# Fitting a nanobody to a bacterial ribonuclease P protein

This site on the protein component of bacterial ribonuclease P mixes charged side chains, nonpolar patches and exposed backbone. A binder must cover the greasy parts while replacing the hydrogen bonds that polar groups otherwise make with water.

Target: METDGLERFPKEERISKWKEIERVLREGESLRGSFFTLFIRRAERRRFGILTKKIKGGVKRNKLRRRLREIYRKEKKWMEDGIEIVVVVGKEALEKTYWELREEFLGLLKKGGYWKGPS

Starting nanobody: EVQLVESGGGLVQPGGSLRLSCTTSTSILRFSLMGWYRQAPGKQRELVASITVDDVTLYADSMKGRFTISRDNARNTVFLEMNNLTTEDTAVYYCNANDNRNRYLPREYWGQGTQVTVSS

Predicted structure:
Amino acid sequence: METDGLERFPKEERISKWKEIERVLREGESLRGSFFTLFIRRAERRRFGILTKKIKGGVKRNKLRRRLREIYRKEKKWMEDGIEIVVVVGKEALEKTYWELREEFLGLLKKGGYWKGPS
Amino acid sequence: EVQLVESGGGLVQPGGSLRLSCTTSTSILRFSLMGWYRQAPGKQRELVASITVDDVTLYADSMKGRFTISRDNARNTVFLEMNNLTTEDTAVYYCNANDNRNRYLPREYWGQGTQVTVSS
Repeated sequence: METDGLERFPKEERISKWKEIERVLREGESLRGSFFTLFIRRAERRRFGILTKKIKGGVKRNKLRRRLREIYRKEKKWMEDGIEIVVVVGKEALEKTYWELREEFLGLLKKGGYWKGPS
Repeated sequence: EVQLVESGGGLVQPGGSLRLSCTTSTSILRFSLMGWYRQAPGKQRELVASITVDDVTLYADSMKGRFTISRDNARNTVFLEMNNLTTEDTAVYYCNANDNRNRYLPREYWGQGTQVTVSS
């Protein structure tokens, strides 16, 4: 399991500019879950971005971003190629474990037909 | 059929304020990315602000701090509060909705627009 390149999260895969985020929100399919919503757009390359909703405290925001990035980094090899994902996440996710966040993330990908990995 | 109706435009002096409203004929706003766009004469339509179903807001850089987007789901209405207006804000302002819950049937709606004129 692994391959170093497939588990990296290089700068080129990051969505941080507001115009790029807005494009994914406007054009992407919305898949709403209990803790967050995924917006997924077909593109030539895979990229990942995170929007936090009204989360007070930079430490809490950074911890949540780090956990979501880790899930993406480890699971992206099982995803459809050529998708851009923006996760919109609120404070409800702060009380969840890594595994609960992972379960919802993968479940939404499966529901949308963006998952190629194990059941 | 879904309709979006803007109101609240008008003539205002520089430094003034306006509040625009966009009322939807259905509850579509609860499931849509809602946005305000504007178009000045001879220019392309540009995004002003957007608000997600989760109430996350995005603003074009030039609007930050002056404009606030919000919504009231009970009244099927999206608002744009515009402060410290300048003549460069003169444009027709359009309400927009994007419902992409089904990627095979994406739905986009536009309002008719409301004129905002900033003039001394």

Every structure and binding outcome here is computed rather than measured. Numbering is sequential along each chain, with no antibody scheme. Each mutant is made from, and compared with, the working design, the best nanobody so far.

## 1. S32T

Problem: What does S32T in CDR1 do?

Solution: It is predicted to improve binding and enters the working design. Ser32 has no stable contact, whereas threonine rests against target Ser30 and Phe39, so its extra methyl group probably fills a gap. Binder Leu58 also gains contact with target Ile21.

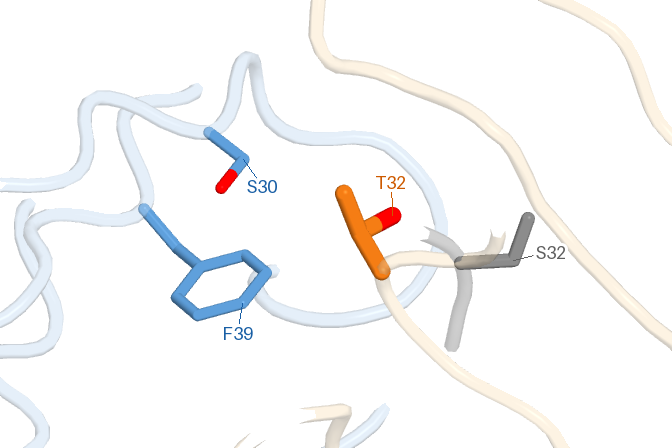
S32T beside target Ser30 and Phe39, with the old side chain gray, the new one orange and target residues blue. These views use one predicted model apiece and draw its polar contacts as dashes; the text counts only contacts that most of the models share.

## 2. N100T

Problem: How does N100T in CDR3 fare?

Solution: The mutant is predicted to bind worse and is dropped. Asn100 hydrogen-bonds to the target backbone at Arg26, Gly28 and Ser30. Threonine loses the Arg26 bond, plausibly because its polar group has less reach.

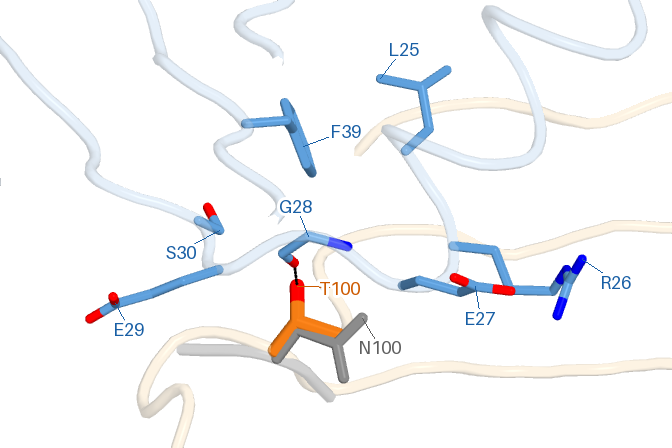
N100T beside target Leu25 through Ser30.

## 3. S50G, V56T, L58Q

Problem: What follows from S50G, V56T and L58Q in CDR2?

Solution: They are predicted to impair binding severely, and no reliable complex emerges. Ser50 only grazes the target, but Val56 lies against target Leu51, Lys53 and Val88, and Leu58 against target Trp18, Ile21 and Glu22. Polar replacements may suit these largely nonpolar contacts poorly, although no mutation is isolated.

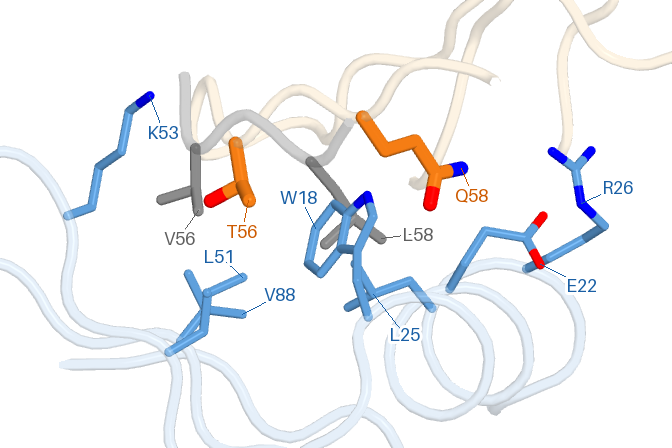
V56T and L58Q near target Trp18, Glu22, Leu51 and Val88.

## 4. T32H, D54Y, D55W

Problem: What happens with T32H in CDR1 plus D54Y and D55W in CDR2?

Solution: Predicted binding is far worse, with no trustworthy placement. In the working design, Thr32 contacts target Ser30 and Phe39, while Asp54 and Asp55 form salt bridges with target Arg32 and Lys54, respectively. The rings remove those negative charges and may also crowd the interface.

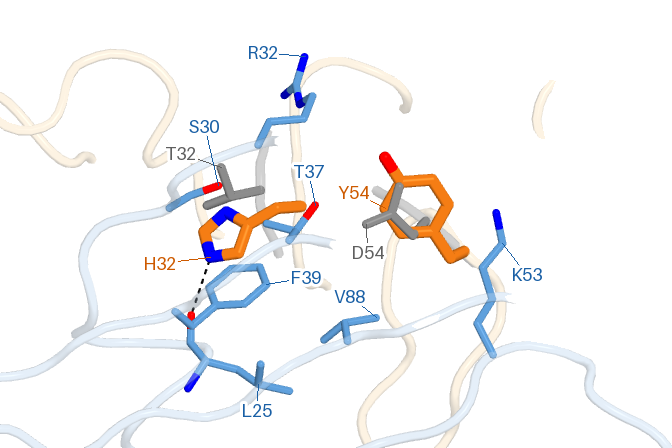
D54Y and T32H near target Ser30, Arg32, Thr37 and Phe39.

## 5. E108N

Problem: Does E108N in CDR3 change binding?

Solution: The mutant is predicted to bind about equally well, and Glu108 stays. Its salt bridge to target Arg26 disappears with asparagine, suggesting that the pair contributes little beyond the cost of shedding water.

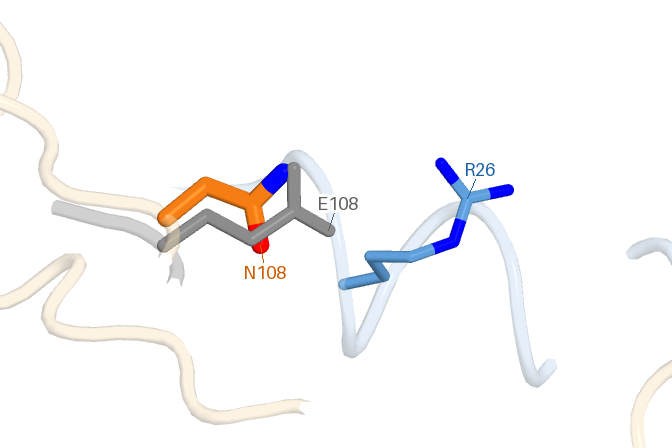
E108N beside target Arg26.

## 6. N98I

Problem: What is the effect of N98I in CDR3?

Solution: The mutant is predicted to bind better and becomes the working design. Asn98 hardly reaches target Arg26, but isoleucine settles against it, perhaps using arginine's hydrocarbon stem.

Elsewhere, binder Tyr37 gains a hydrogen bond to that arginine, Thr52 meets target Val88, and Asp55 pairs with target Lys53. Binder Asp61 and Asn100 lose hydrogen bonds to target Trp18 and the Arg26 backbone, respectively.

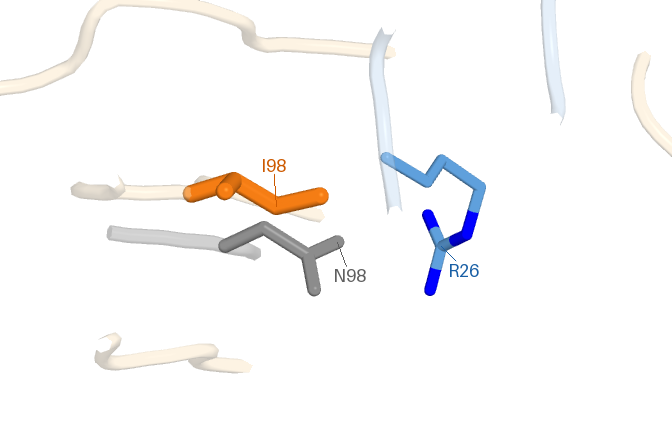
N98I beside target Arg26.

## 7. L33G, D55S, L58Y

Problem: How do L33G in CDR1 and D55S and L58Y in CDR2 fare?

Solution: Together they are predicted to impair binding greatly, leaving the pose uncertain. Glycine removes the side chain covering target Leu25 and Arg26, and serine cannot keep the salt bridge to target Lys53. Tyrosine may fit poorly where Leu58 meets the target helix. Any of these could contribute.

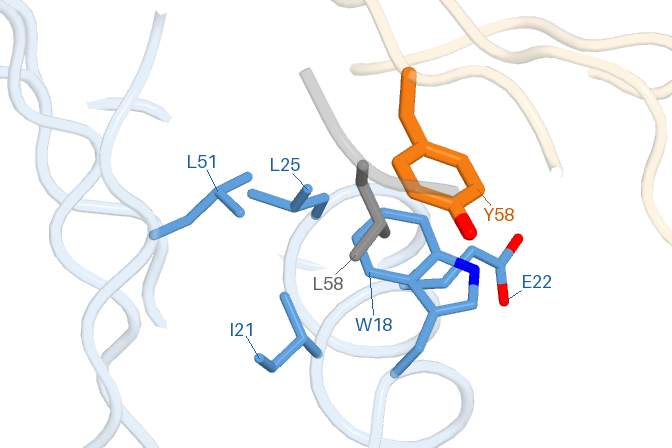
L58Y near target Trp18, Ile21, Glu22 and Leu51.

## 8. T32S, Y59H, N96K

Problem: What comes of T32S, Y59H and N96K, one in each CDR?

Solution: This mutant is predicted to bind far worse. Position 32 loses its packing against target Ser30 and Phe39, position 59 its faint touch on target Trp18, and position 96 its hydrogen bond to target Arg26. Binder Tyr37 also loses its hydrogen bonds. Repulsion between the new lysine and target Arg26 is one possible cause.

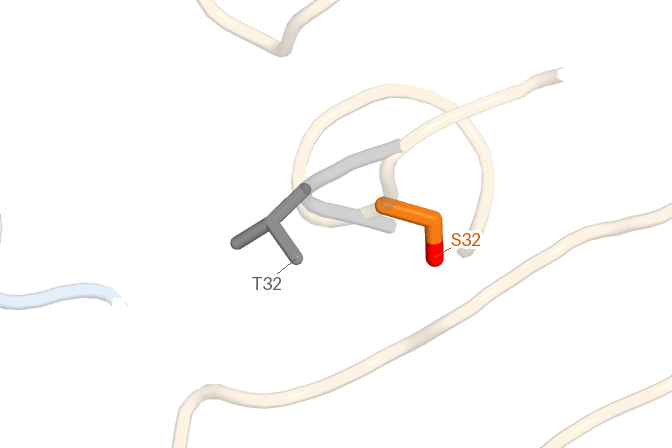
T32S, with the old binder laid onto the new pose and no target residue close enough to draw.

## 9. T32S, D54E, R101S

Problem: What comes of T32S, D54E and R101S, again one in each CDR?

Solution: The mutant is predicted to bind far better, and all three mutations are carried forward. Glu54 keeps the hydrogen bond to target Thr37 but trades a salt bridge with target Arg32 for packing against Val88 and Gly90. Ser32 touches only target Phe39, Ser101 preserves a backbone bond to target Ser30, and binder Leu29 gains one to target Arg32.

Glutamate's reach may help, as may removing an arginine near a positively charged target, but their shares cannot be separated.

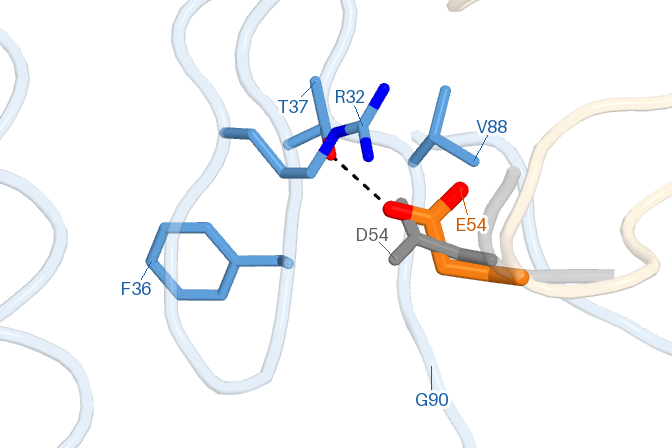
D54E near target Arg32, Thr37, Val88 and Gly90.

## 10. S32T, T57S, N100T

Problem: How do S32T, T57S and N100T, spread across the CDRs, affect binding?

Solution: They are predicted to impair it. Thr32 regains contact with target Ser30, and position 57 still only brushes target Leu51. Thr100 keeps a hydrogen bond to target Ser30 but loses those to the backbone of Leu25 and Gly28. Given mutant 2, N100T is the likeliest cause.

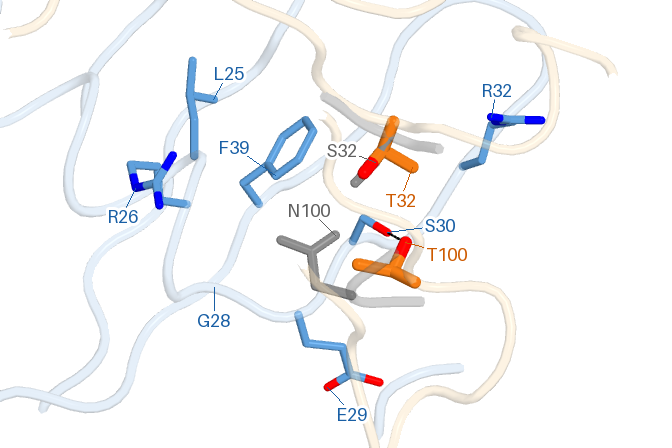
N100T and S32T near target Leu25, Gly28, Ser30 and Phe39.

## 11. E54M, L58F, S101N

Problem: What do E54M and L58F in CDR2 do alongside S101N in CDR3?

Solution: Much worse binding is predicted. Met54 still touches target Val88 but loses the Thr37 hydrogen bond and Gly90 contact. Phe58 keeps target Trp18 while exchanging Ile21 and Glu22 for Leu51. Asn101 hydrogen-bonds to target Ser30 and Arg32, apparently without making up the difference.

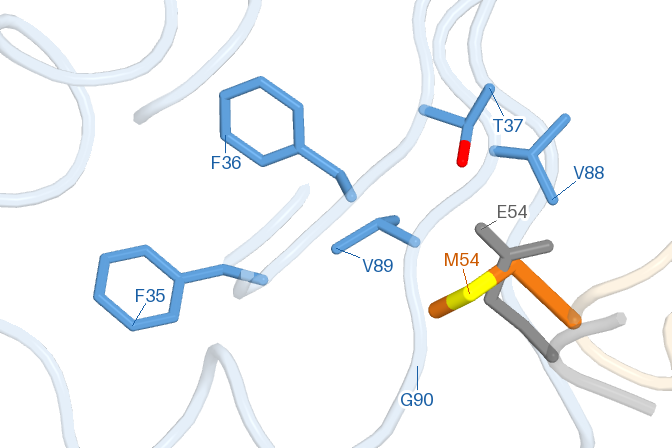
E54M near target Thr37, Val88 and Gly90.

## 12. L29F, L33I, V56R

Problem: What results from L29F and L33I in CDR1 with V56R in CDR2?

Solution: The mutant is predicted to bind much worse and finds no dependable pose. Beforehand, the Leu29 backbone bonds to target Arg32, and Leu33 contacts target Leu25. Val56 nestles among target Leu51, Thr52, Lys53 and Val88, where a long cation could be crowded and repelled, though the other mutations may also matter.

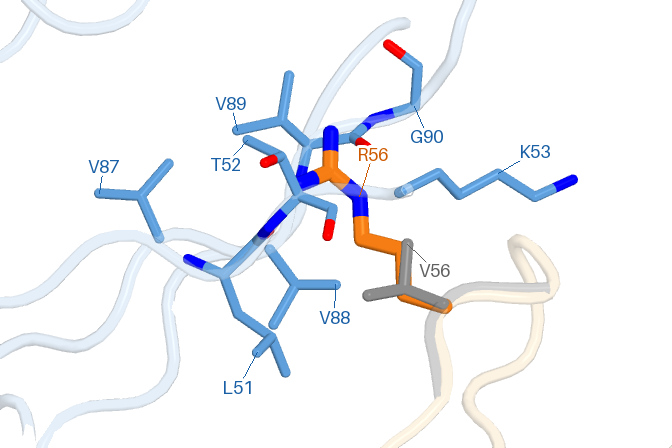
V56R laid onto the earlier design's pose, near target Leu51, Thr52, Lys53 and Val88.

## 13. N100T

Problem: What does N100T alone do in the present working design?

Solution: It is predicted to impair binding sharply. Threonine still bonds to target Ser30 but gives up Leu25 and Gly28. Asparagine's amide seems better able to connect CDR3 to this stretch of backbone.

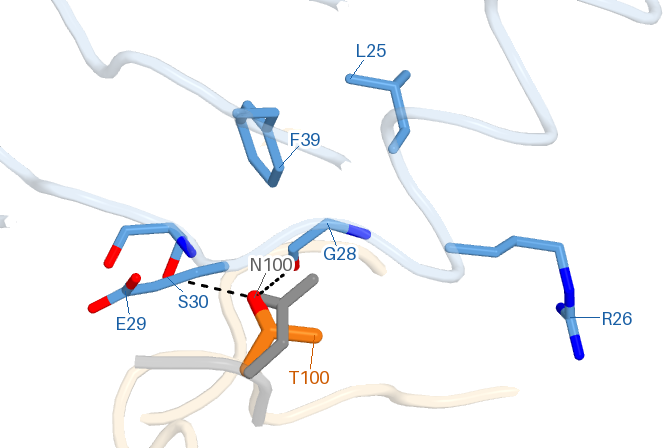
N100T beside target Leu25, Gly28 and Ser30.

## 14. S32W

Problem: How does S32W in CDR1 fare?

Solution: Predicted binding is far worse, and no convincing complex forms. Ser32 sits against target Phe39, in a space that accepts threonine but probably cannot hold an indole ring.

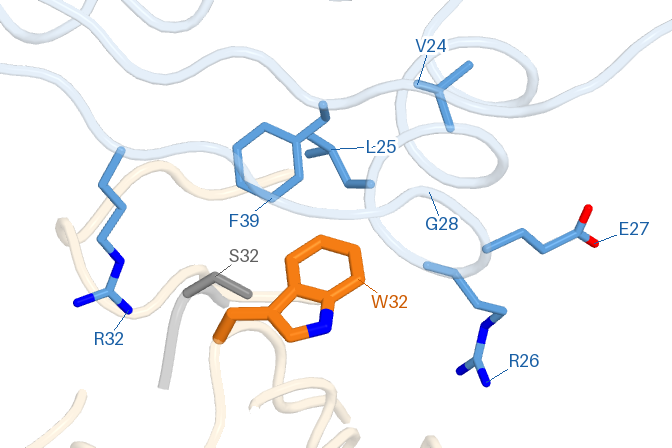
S32W near target Leu25, Arg32 and Phe39.

## 15. E54D, N96F, R103N

Problem: What follows from E54D in CDR2 with N96F and R103N in CDR3?

Solution: The combination is predicted to bind worse. Asp54 keeps target Thr37 and Gly90 but loses Val88. Phe96 forfeits the hydrogen bond to target Arg26, and binder Ile98 loses its packing there. Asn103 still touches target Glu29, without arginine's salt bridge or its bond to the target Gly112 backbone. These losses seem to outweigh any relief of repulsion from target Arg42.

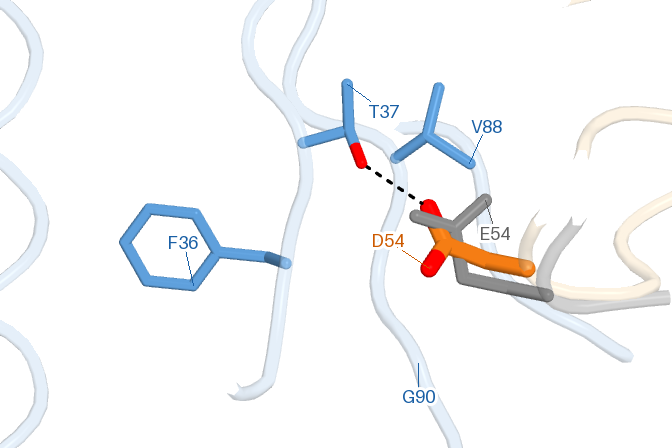
E54D near target Thr37, Val88 and Gly90.

## 16. P106K

Problem: Does P106K in CDR3 change binding?

Solution: Predicted binding is essentially unchanged, so Pro106 stays. Proline makes no lasting contact and lysine only skims target Arg26 and Glu27, suggesting a peripheral position.

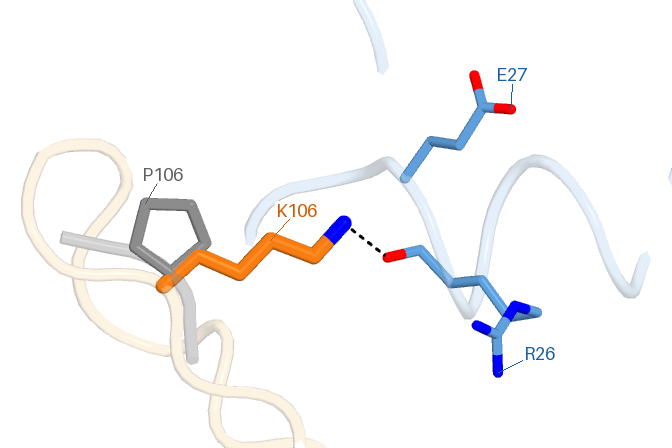
P106K near target Arg26 and Glu27.

## What this target wants

The best design is mutant 9, which differs from the start by D54E, N98I and R101S and is predicted to bind far better.

Final nanobody: EVQLVESGGGLVQPGGSLRLSCTTSTSILRFSLMGWYRQAPGKQRELVASITVEDVTLYADSMKGRFTISRDNARNTVFLEMNNLTTEDTAVYYCNAIDNSNRYLPREYWGQGTQVTVSS

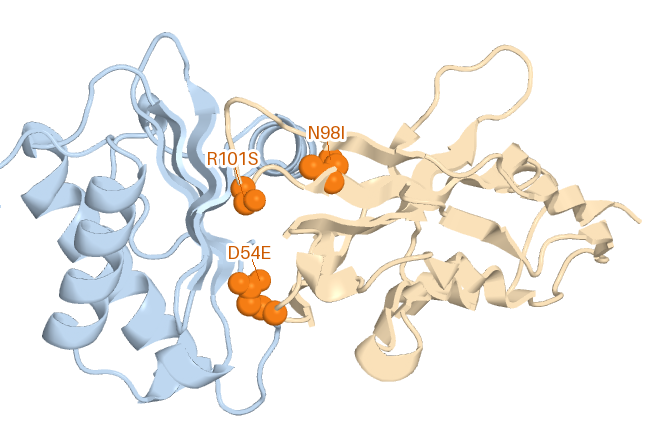
The final complex, with the target pale blue, the binder pale orange and side chains that differ from the start as orange spheres.

The predictions favor asparagine at binder position 100 for bonding to the target backbone, nonpolar isoleucine at 98 against target Arg26, and a small serine or threonine at 32 beside target Phe39.

Less directly, combined mutations favor Glu54 reaching target Thr37 and Val88, Ser101 beside target Ser30, Asn96 bonding to target Arg26, and Arg103 pairing with target Glu29. They also favor keeping the binder's aliphatic Leu33, Val56 and Leu58. Framework Tyr37 and Leu47 contact the target helix but are never varied.

Binder positions 106 and 108 appear tolerant. The predictions argue against threonine at 100 and bulk at 32 and, more tentatively, against polar or oversized side chains at 56 and 58.